Mutations in an antibody Fv modelled against a Bacteroidota DUF4783 domain-containing protein

The binder covers a largely β-strand surface of the target, a DUF4783 domain-containing protein from Bacteroidota. Glutamates line part of this surface, with an exposed leucine and a patch of tyrosine and methionine nearby. All structures and outcomes below are computed predictions that no measurement has verified.

Target sequence: MKCFDTPQKFALPLLALLFLSASADLSSISGYISTGNAKGLSAHFDNLVELHLDDQEGTFSRTQAEQIMKDFFRQYPPRTFSFLQDGISEGANMQYAIGTYVSGSRKFRTYVYLKKRNGQMLIQELSFQYE

Starting Fv: VH: EVQLVESGGSVVQPGRALRLSCAASGITISDVNMYWVRQAPGKGLEWLGYIRRNSGRTYYADSVKGRFTISRDNSKNTLYLQMNSLRIEDTAVYYCAKFPERSFFESRETGVWGQGTTVTVSS VL: QSVLTQPRSVSGSPGQSVTISCTGTSSDDGLMYYVSWYQQHPGKAPKFMIYDVSDRFSGVPDRFSGSKSGNTASLIISGLQAEDEADYYCSSVLPNSRYVFGGGTQLTVL

Backbone model:
């Protein structure tokens, strides 16, 4: 059995608990990026966010960063987006994720850095760099 | 070991210009944000501005905007502060610095100050 | 006036603990998230001590600690030693990529 022949019952609850307790909600973040949903994405921003976009960069408030991302998604509508790689610190306080964002013929390497604040993983830095 | 060495400080008259240099070793300055900070005699630290990694976009404190220009020469690994229309209140020790970056991969031991260079503006 | 307020001076005796405060205005959300602390001896460049409120730089003794409560960050120096006599500054970042320093606090070891 290649896809469905494993004793998964005993491992699945533990694995699910580890993911829920130790990592950011990368599925939701990926979904907001994939659909160009700046408002949904901004709910995962810290109070200050470092943005590194092609024509806009600096440290911004959550509200400023939301508007900047709205403009970015309008200028470069997402065709596809997925995270390719992520890592988490030993204490589960910090996480990064790297993905590929495609808009028309343009391809961006996406980098997301998150840090735990008051029990929630919040975006500290978000970068989209032309490949 | 990361090291920053400022130079170019001197005694100048009001209204003159002066260029300060900050030679870096142990890092590639185009890969990090680089800052200028000054300290007037007997006073506290004053942030002046910085140049962003990669893009080289610059940002300034209101007190020096329009008079000071931050630049870098990547081939010399050197940061510059061009100071125009100098005033007596610009008298200070000038530091270049690298502050810790907010990045998953950056070590928490990445902050560095230069030794400072003294600018005196007097008639 | 600095956006970050520090006491002009504090003092303590060797072996005691002292606390240096850095209070931001209540009008800027997130101002106190990224507080850093610096030590400066006379005639010397500043030295990085603490970043991100409570994280020590390498080589900084663990008797130096940082914390935050509400809109006030604190540098706590326990087991005070003569070489701790110096000026101490806090800093933070404002929106639009601006940095700000506190006015500095002179620590005297009696």
């Amino acid at each position: 059995m290649k896809c469905f022949d494993t004793p998964q019952k005993f491992a699945l609850p533990l694995l699910a608990l580890l993911f829920l307790s130790a990592s950011a909600d990368l599925s939701s973040i990926s979904g907001y990026i994939s659909t160009g949903n700046a408002k949904g994405l901004s709910a995962h921003f810290d109070n200050l966010v470092e943005l590194h976009l092609d024509d806009q960069e600096g440290t911004f408030s959550r509200t400023q960063a939301e508007q900047i991302m709205k403009d970015f998604f309008r200028q470069y509508p997402p065709r596809t987006f997925s995270f390719l790689q992520d890592g988490i610190s030993e204490g589960a306080n910090m996480q990064y994720a790297i993905g590929t964002y495609v808009s028309g013929s343009r391809k961006f390497r996406t980098y997301v850095y998150l840090k735990k604040r008051n029990g929630q993983m919040l975006i500290q830095e978000l970068s989209f760099q032309y490949e | 070991e990361v090291q920053l060495v400022e130079s170019g400080g001197s005694v100048v008259q009001p209204g003159r210009a002066l260029r300060l240099s900050c030679a870096a070793s142990g890092i590639t300055i185009s890969d990090v944000n680089m800052y200028w900070v000054r300290q007037a005699p007997g006073k506290g630290l004053e942030w002046l501005g910085y140049i962003r990694r990669n893009s080289g976009r610059t940002y300034y404190a209101d007190s020096v905007k329009g008079r000071f220009t931050i630049s870098r020469d990547n081939s010399k690994n050197t940061l510059y502060l061009q100071m125009n229309s100098l005033r007596i209140e610009d008298t200070a020790v000038y530091y270049c610095a690298k502050f810790p970056e907010r990045s998953f991969f950056e070590s928490r031991e990445t902050g560095v100050w230069g030794q400072g260079t003294t600018v005196t503006v007097s008639s | 006036q600095s956006v970050l307020t520090q006491p002009r001076s504090v003092s303590g005796s060797p072996g005691q603990s002292v606390t240096i405060s850095c209070t931001g205005t209540s009008s800027d959300d997130g101002l106190m998230y990224y507080v850093s602390w610096y030590q400066q001896h006379p005639g010397k460049a500043p030295k990085f001590m603490i970043y991100d409120v409570s994280d020590r730089f390498s080589g900084v003794p663990d008797r130096f600690s940082g914390s935050k409560s509400g809109n006030t960050a604190s540098l706590i120096i326990s087991g005070l030693q003569a070489e701790d006599e110096a000026d101490y500054y806090c800093s933070s970042v404002l929106p639009n990529s601006r940095y700000v320093f506190g006015g500095g606090t002179q620590l005297t070891v009696l």

HC and LC denote the binder's heavy and light chains, each numbered sequentially rather than by an antibody scheme. Each variant is made from, and compared with, the current lead, initially the starting Fv.

1. With HC F104->P in place, the binder is predicted to bind about as well as before. In CDR-H3, the phenylalanine lies against target M94, Q95, Y96 and Y113. Proline keeps only Y113, while LC Y34 adds packing against target Q124. The broad aromatic contact thus seems dispensable in this background, but there is no gain and the lead is unchanged.

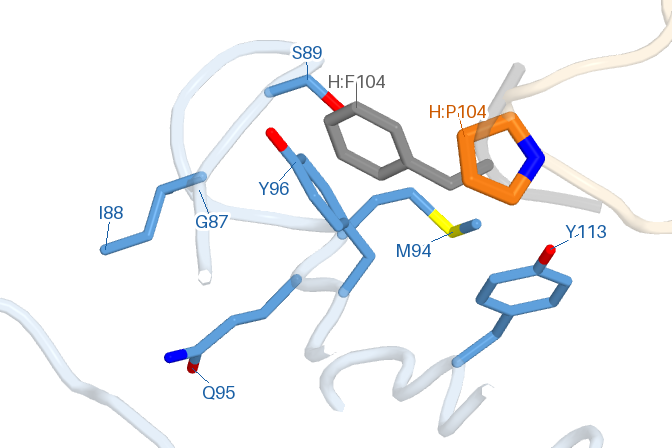
HC F104->P near target M94, Q95, Y96 and Y113, with the old side chain gray, the new one orange and target residues blue. Only one of the repeated predictions is pictured each time, with dashes for its possible hydrogen bonds; only those that persist from model to model count as bonds in the text.

2. The HC F105->V variant is predicted to bind far less tightly than the current lead. This CDR-H3 phenylalanine has no persistent contact with the target, yet the variant cannot be placed reliably. The contacts do not explain the loss; the ring may support the loop's shape.

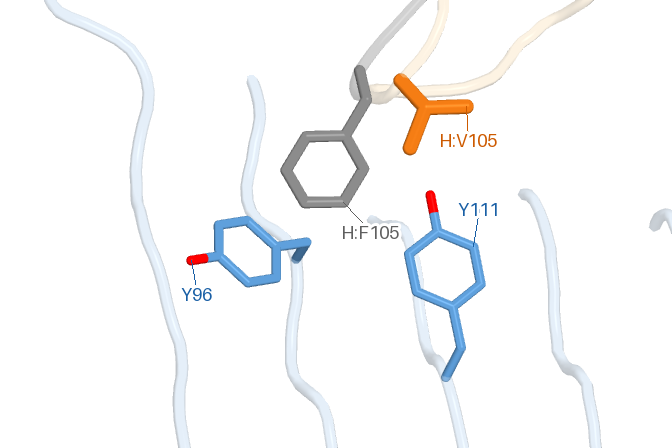
HC F105->V, overlaid on the earlier design's pose, near target Y96 and Y111.

3. Following HC R52->K / LC N96->F, binding is expected to be much weaker. HC R52, in CDR-H2, forms salt bridges with target E50 and E57, and LC N96, in CDR-L3, pairs backbone to backbone with target T59. The variant has no dependable binding pose. Lysine keeps the charge but lacks arginine's broad, flat guanidinium group, which may matter, although either mutation could be responsible.

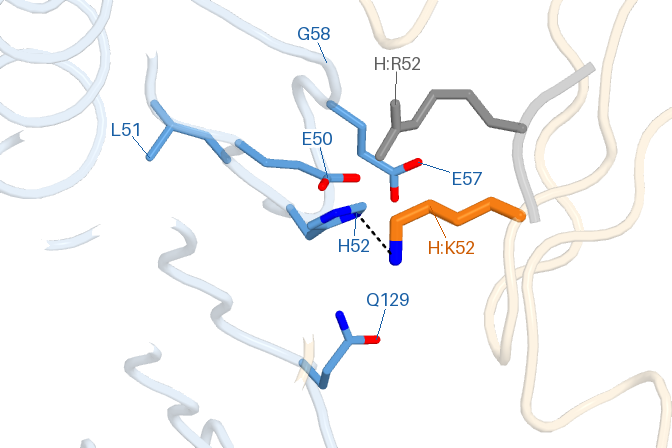
HC R52->K near target E50, H52 and E57.

4. Against the current lead, HC R52->H is computed to bind far more weakly. Here the arginine is replaced alone, and again no clear pose emerges. Histidine is shorter and mostly neutral, so it probably cannot bridge target E50 and E57.

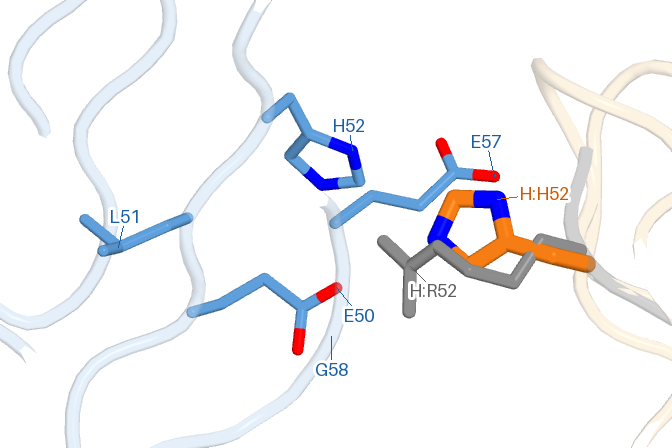
HC R52->H near target E50, H52 and E57.

5. When HC R57->N is introduced, predicted binding is weakened. This CDR-H2 arginine rests against target E57 and forms a salt bridge with it. With the short, neutral asparagine the pose becomes uncertain, suggesting that these target strands favor long, positive partners.

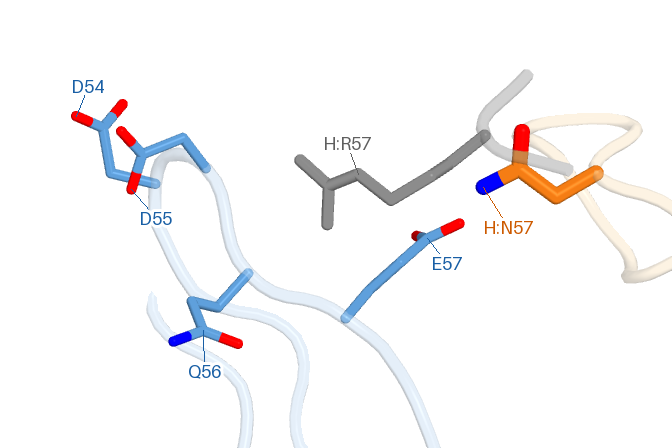
HC R57->N near target D54, D55, Q56 and E57.

6. For HC-unchanged variant LC Y33->L, the model points to a large loss of binding. The CDR-L1 tyrosine both packs against and hydrogen-bonds to N47 in a target loop. Leucine offers neither ring nor hydroxyl, a plausible reason why the variant finds no well-defined position.

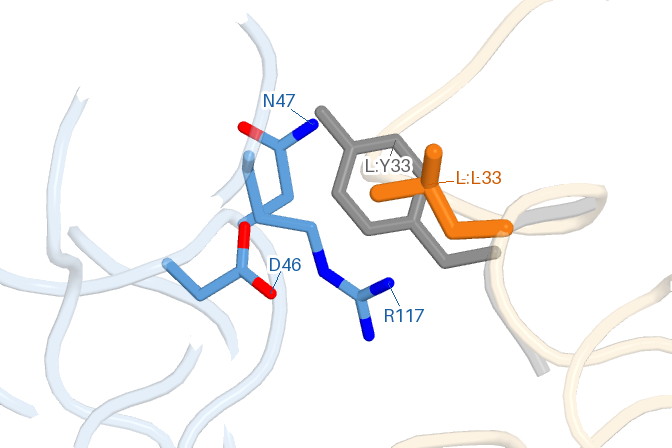
LC Y33->L, overlaid on the earlier design's pose, near target D46, N47 and R117.

7. With LC F57->P / LC V93->L in place, the binder is predicted to bind far better. Position 57, in CDR-L2, has no lasting target contact either way. In CDR-L3, valine touches target L48, and the longer leucine also reaches T59. HC R102 gains a salt bridge with target E50 and a hydrogen bond to the L48 backbone. Fuller packing is a likely contributor, though neither mutation is tested alone. Both are carried forward in the new lead.

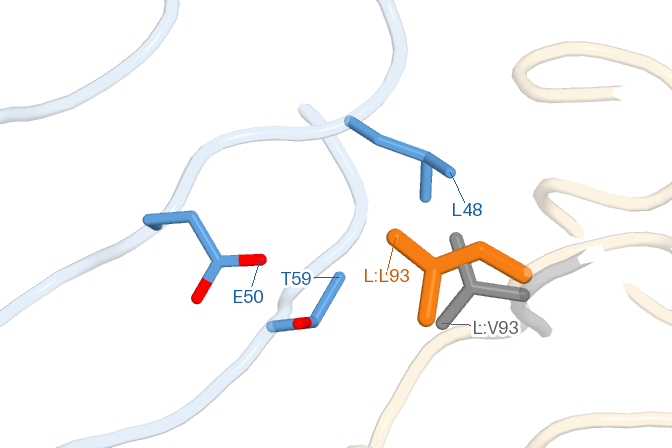
LC V93->L near target L48, E50 and T59.

8. The HC S103->G variant is predicted to bind much less tightly than the current lead. The CDR-H3 serine hydrogen-bonds to target Y111, whereas glycine only grazes M94. HC F104 loses its backbone hydrogen bond to target Y111, and HC F105 leaves Y96. HC R102 trades target E50 for D46 and packs against Q124. In this background, the serine appears to help position the loop.

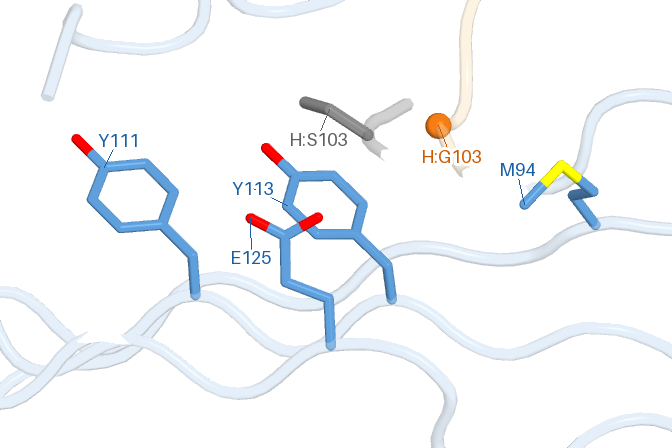
HC S103->G near target M94, Y111, Y113 and E125.

9. Following HC F104->K / HC R108->G / LC Y34->I, binding is expected to fall sharply. HC F104 here covers target I88, S89, M94, Q95, Y96 and Y113, while lysine merely brushes M94. HC position 108 stays clear of the target. LC I34 packs against target L48 more fully than the tyrosine, but LC L93 loses that contact. HC R102 shifts from target E50 to D46, close to the like-charged R117. A charge may suit the tyrosine patch poorly, but the mutations' effects cannot be separated.

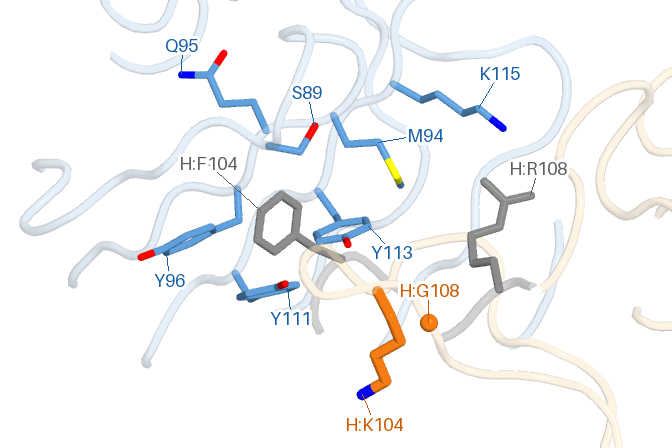
HC F104->K / HC R108->G near target M94, Y96, Y111 and Y113.

10. Relative to the current lead, HC N54->G / HC E101->D / HC S103->G is computed to bind far more weakly. HC positions 54 and 101 make no regular target contact before or after. Glycine 103 only skims target Y113 and E125, and the hydrogen bonds from HC S103 and F104 to target Y111 disappear. This echoes variant 8, with no apparent rescue by the added mutations.

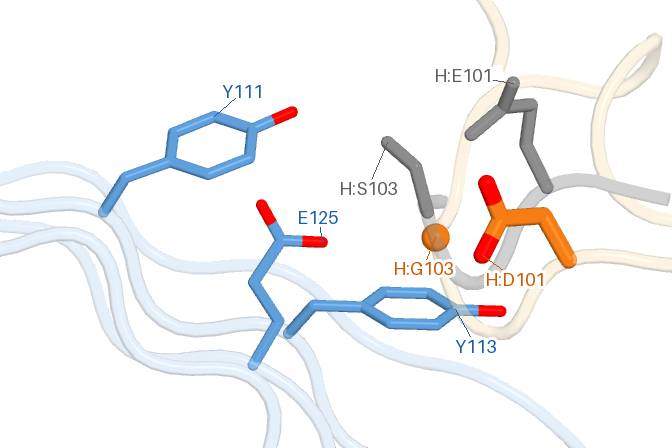
HC S103->G / HC E101->D near target Y111, Y113 and E125.

11. When HC R57->Y / HC R102->P / LC L93->Y is introduced, predicted binding is greatly weakened. The arginines had formed salt bridges with target E57 and E50, respectively, and the leucine had packed against L48 and T59. The variant cannot be positioned with confidence. Lost charge, a constrained CDR-H3 backbone and crowding by LC Y93 are all possible causes.

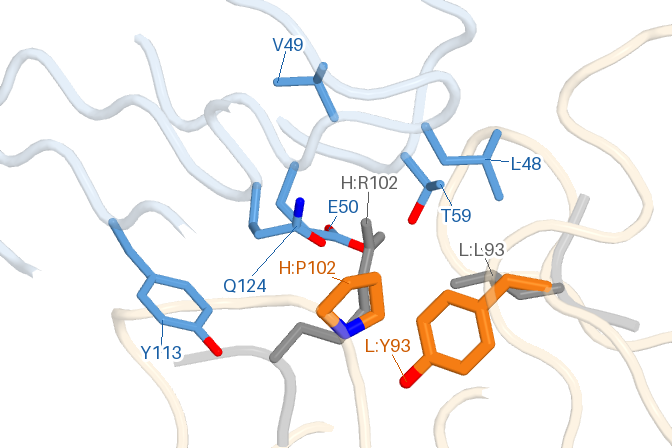
HC R102->P / LC L93->Y, overlaid on the earlier design's pose, near target L48, E50 and T59.

12. With HC S103->G / LC G30->N / LC S97->D in place, the binder is predicted to bind better. In CDR-L3, aspartate keeps the serine's hydrogen bond to the target T59 backbone, adds one to its side chain and packs against G58 and T59. LC position 30 gives up a marginal contact with target L48. The hydrogen bonds to target Y111 are again lost, and HC R102 moves from E50 to D46, but HC R53 now pairs with E50. HC R57 replaces HC Y59 at the target E57 backbone. Since HC S103->G fares poorly alone, the LC mutations probably compensate, perhaps through T59. All three pass into the new lead.

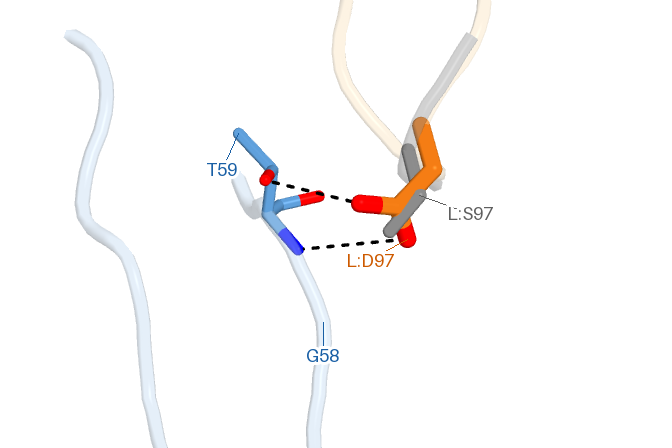
LC S97->D near target G58 and T59.

13. The HC E109->R variant is predicted to bind more tightly than the current lead. The CDR-H3 glutamate has no sustained target contact, whereas arginine lies against M94, and HC R53 gains a hydrogen bond to target H52. Arginine's long aliphatic stem may suit methionine, and the charge reversal may complement the target's glutamates. This variant becomes the lead.

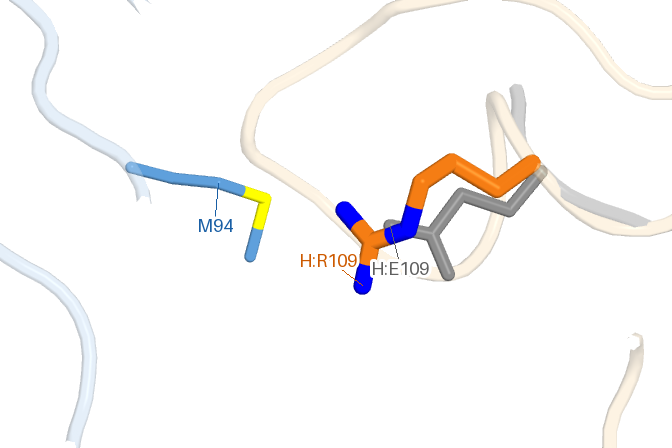
HC E109->R near target M94, with the old binder overlaid on the new pose.

14. Following LC Y33->E / LC D52->R / LC P95->S, binding is expected to be far weaker. E33 exchanges packing on target N47 and L48 for a salt bridge with R117. LC D52, in CDR-L2, pairs with target K115 and R117 and hydrogen-bonds to Q124; arginine keeps none of this. LC P95 rests on target L48, F60 and S61, while serine scarcely reaches T59. HC R102 and R53 also lose polar contacts. The new salt bridge seemingly cannot offset these combined losses.

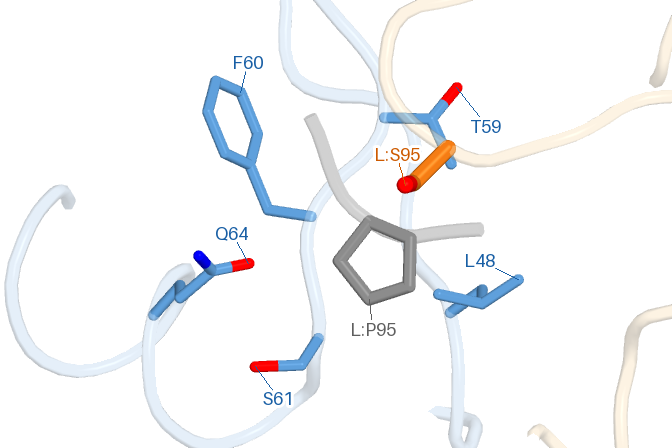
LC P95->S near target L48, T59, F60 and S61.

The best design is variant 13, carrying HC S103->G / HC E109->R / LC G30->N / LC F57->P / LC V93->L / LC S97->D. Its interface is modelled with confidence, and it is predicted to bind far better than the starting Fv.

Final Fv: VH: EVQLVESGGSVVQPGRALRLSCAASGITISDVNMYWVRQAPGKGLEWLGYIRRNSGRTYYADSVKGRFTISRDNSKNTLYLQMNSLRIEDTAVYYCAKFPERGFFESRRTGVWGQGTTVTVSS VL: QSVLTQPRSVSGSPGQSVTISCTGTSSDDNLMYYVSWYQQHPGKAPKFMIYDVSDRPSGVPDRFSGSKSGNTASLIISGLQAEDEADYYCSSLLPNDRYVFGGGTQLTVL

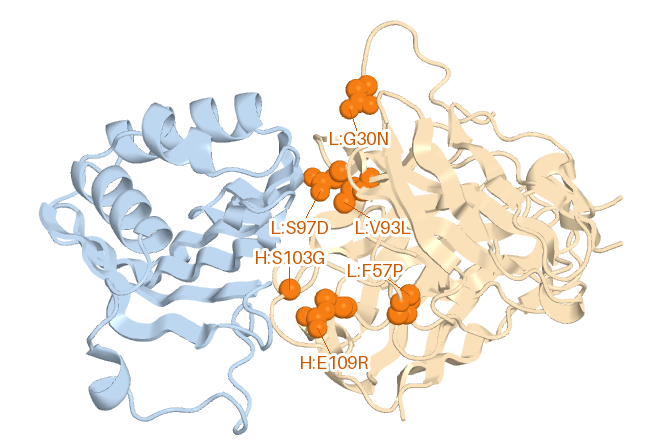
The final complex, with the target pale blue, the binder pale orange and side chains that differ from the start as orange spheres.

The predictions favor a binder that matches the target's charges locally. Arginines at HC 52, 53, 102 and 108 meet target D46, E50, E57 and E125, while aspartates at LC 52 and 55 meet its basic K115 and R117 patch. Around target L48, the favored side chains are tyrosine at LC 33, leucine at LC 93 and proline at LC 95, with LC N96 and D97 hydrogen-bonding to target T59. Near target M94, arginine is preferred to glutamate at HC 109. HC F104 covers the neighboring tyrosine patch, although proline is tolerated there in the starting Fv.

The predictions argue against shorter, neutral replacements for HC R52 or R57, and against LC Y33->L and HC F105->V. Glycine at HC 103 is favored only in the company of LC N30 and D97. Lysine at HC 104, proline at HC 102 and arginine at LC 52 also merit caution, though each appears only alongside other mutations.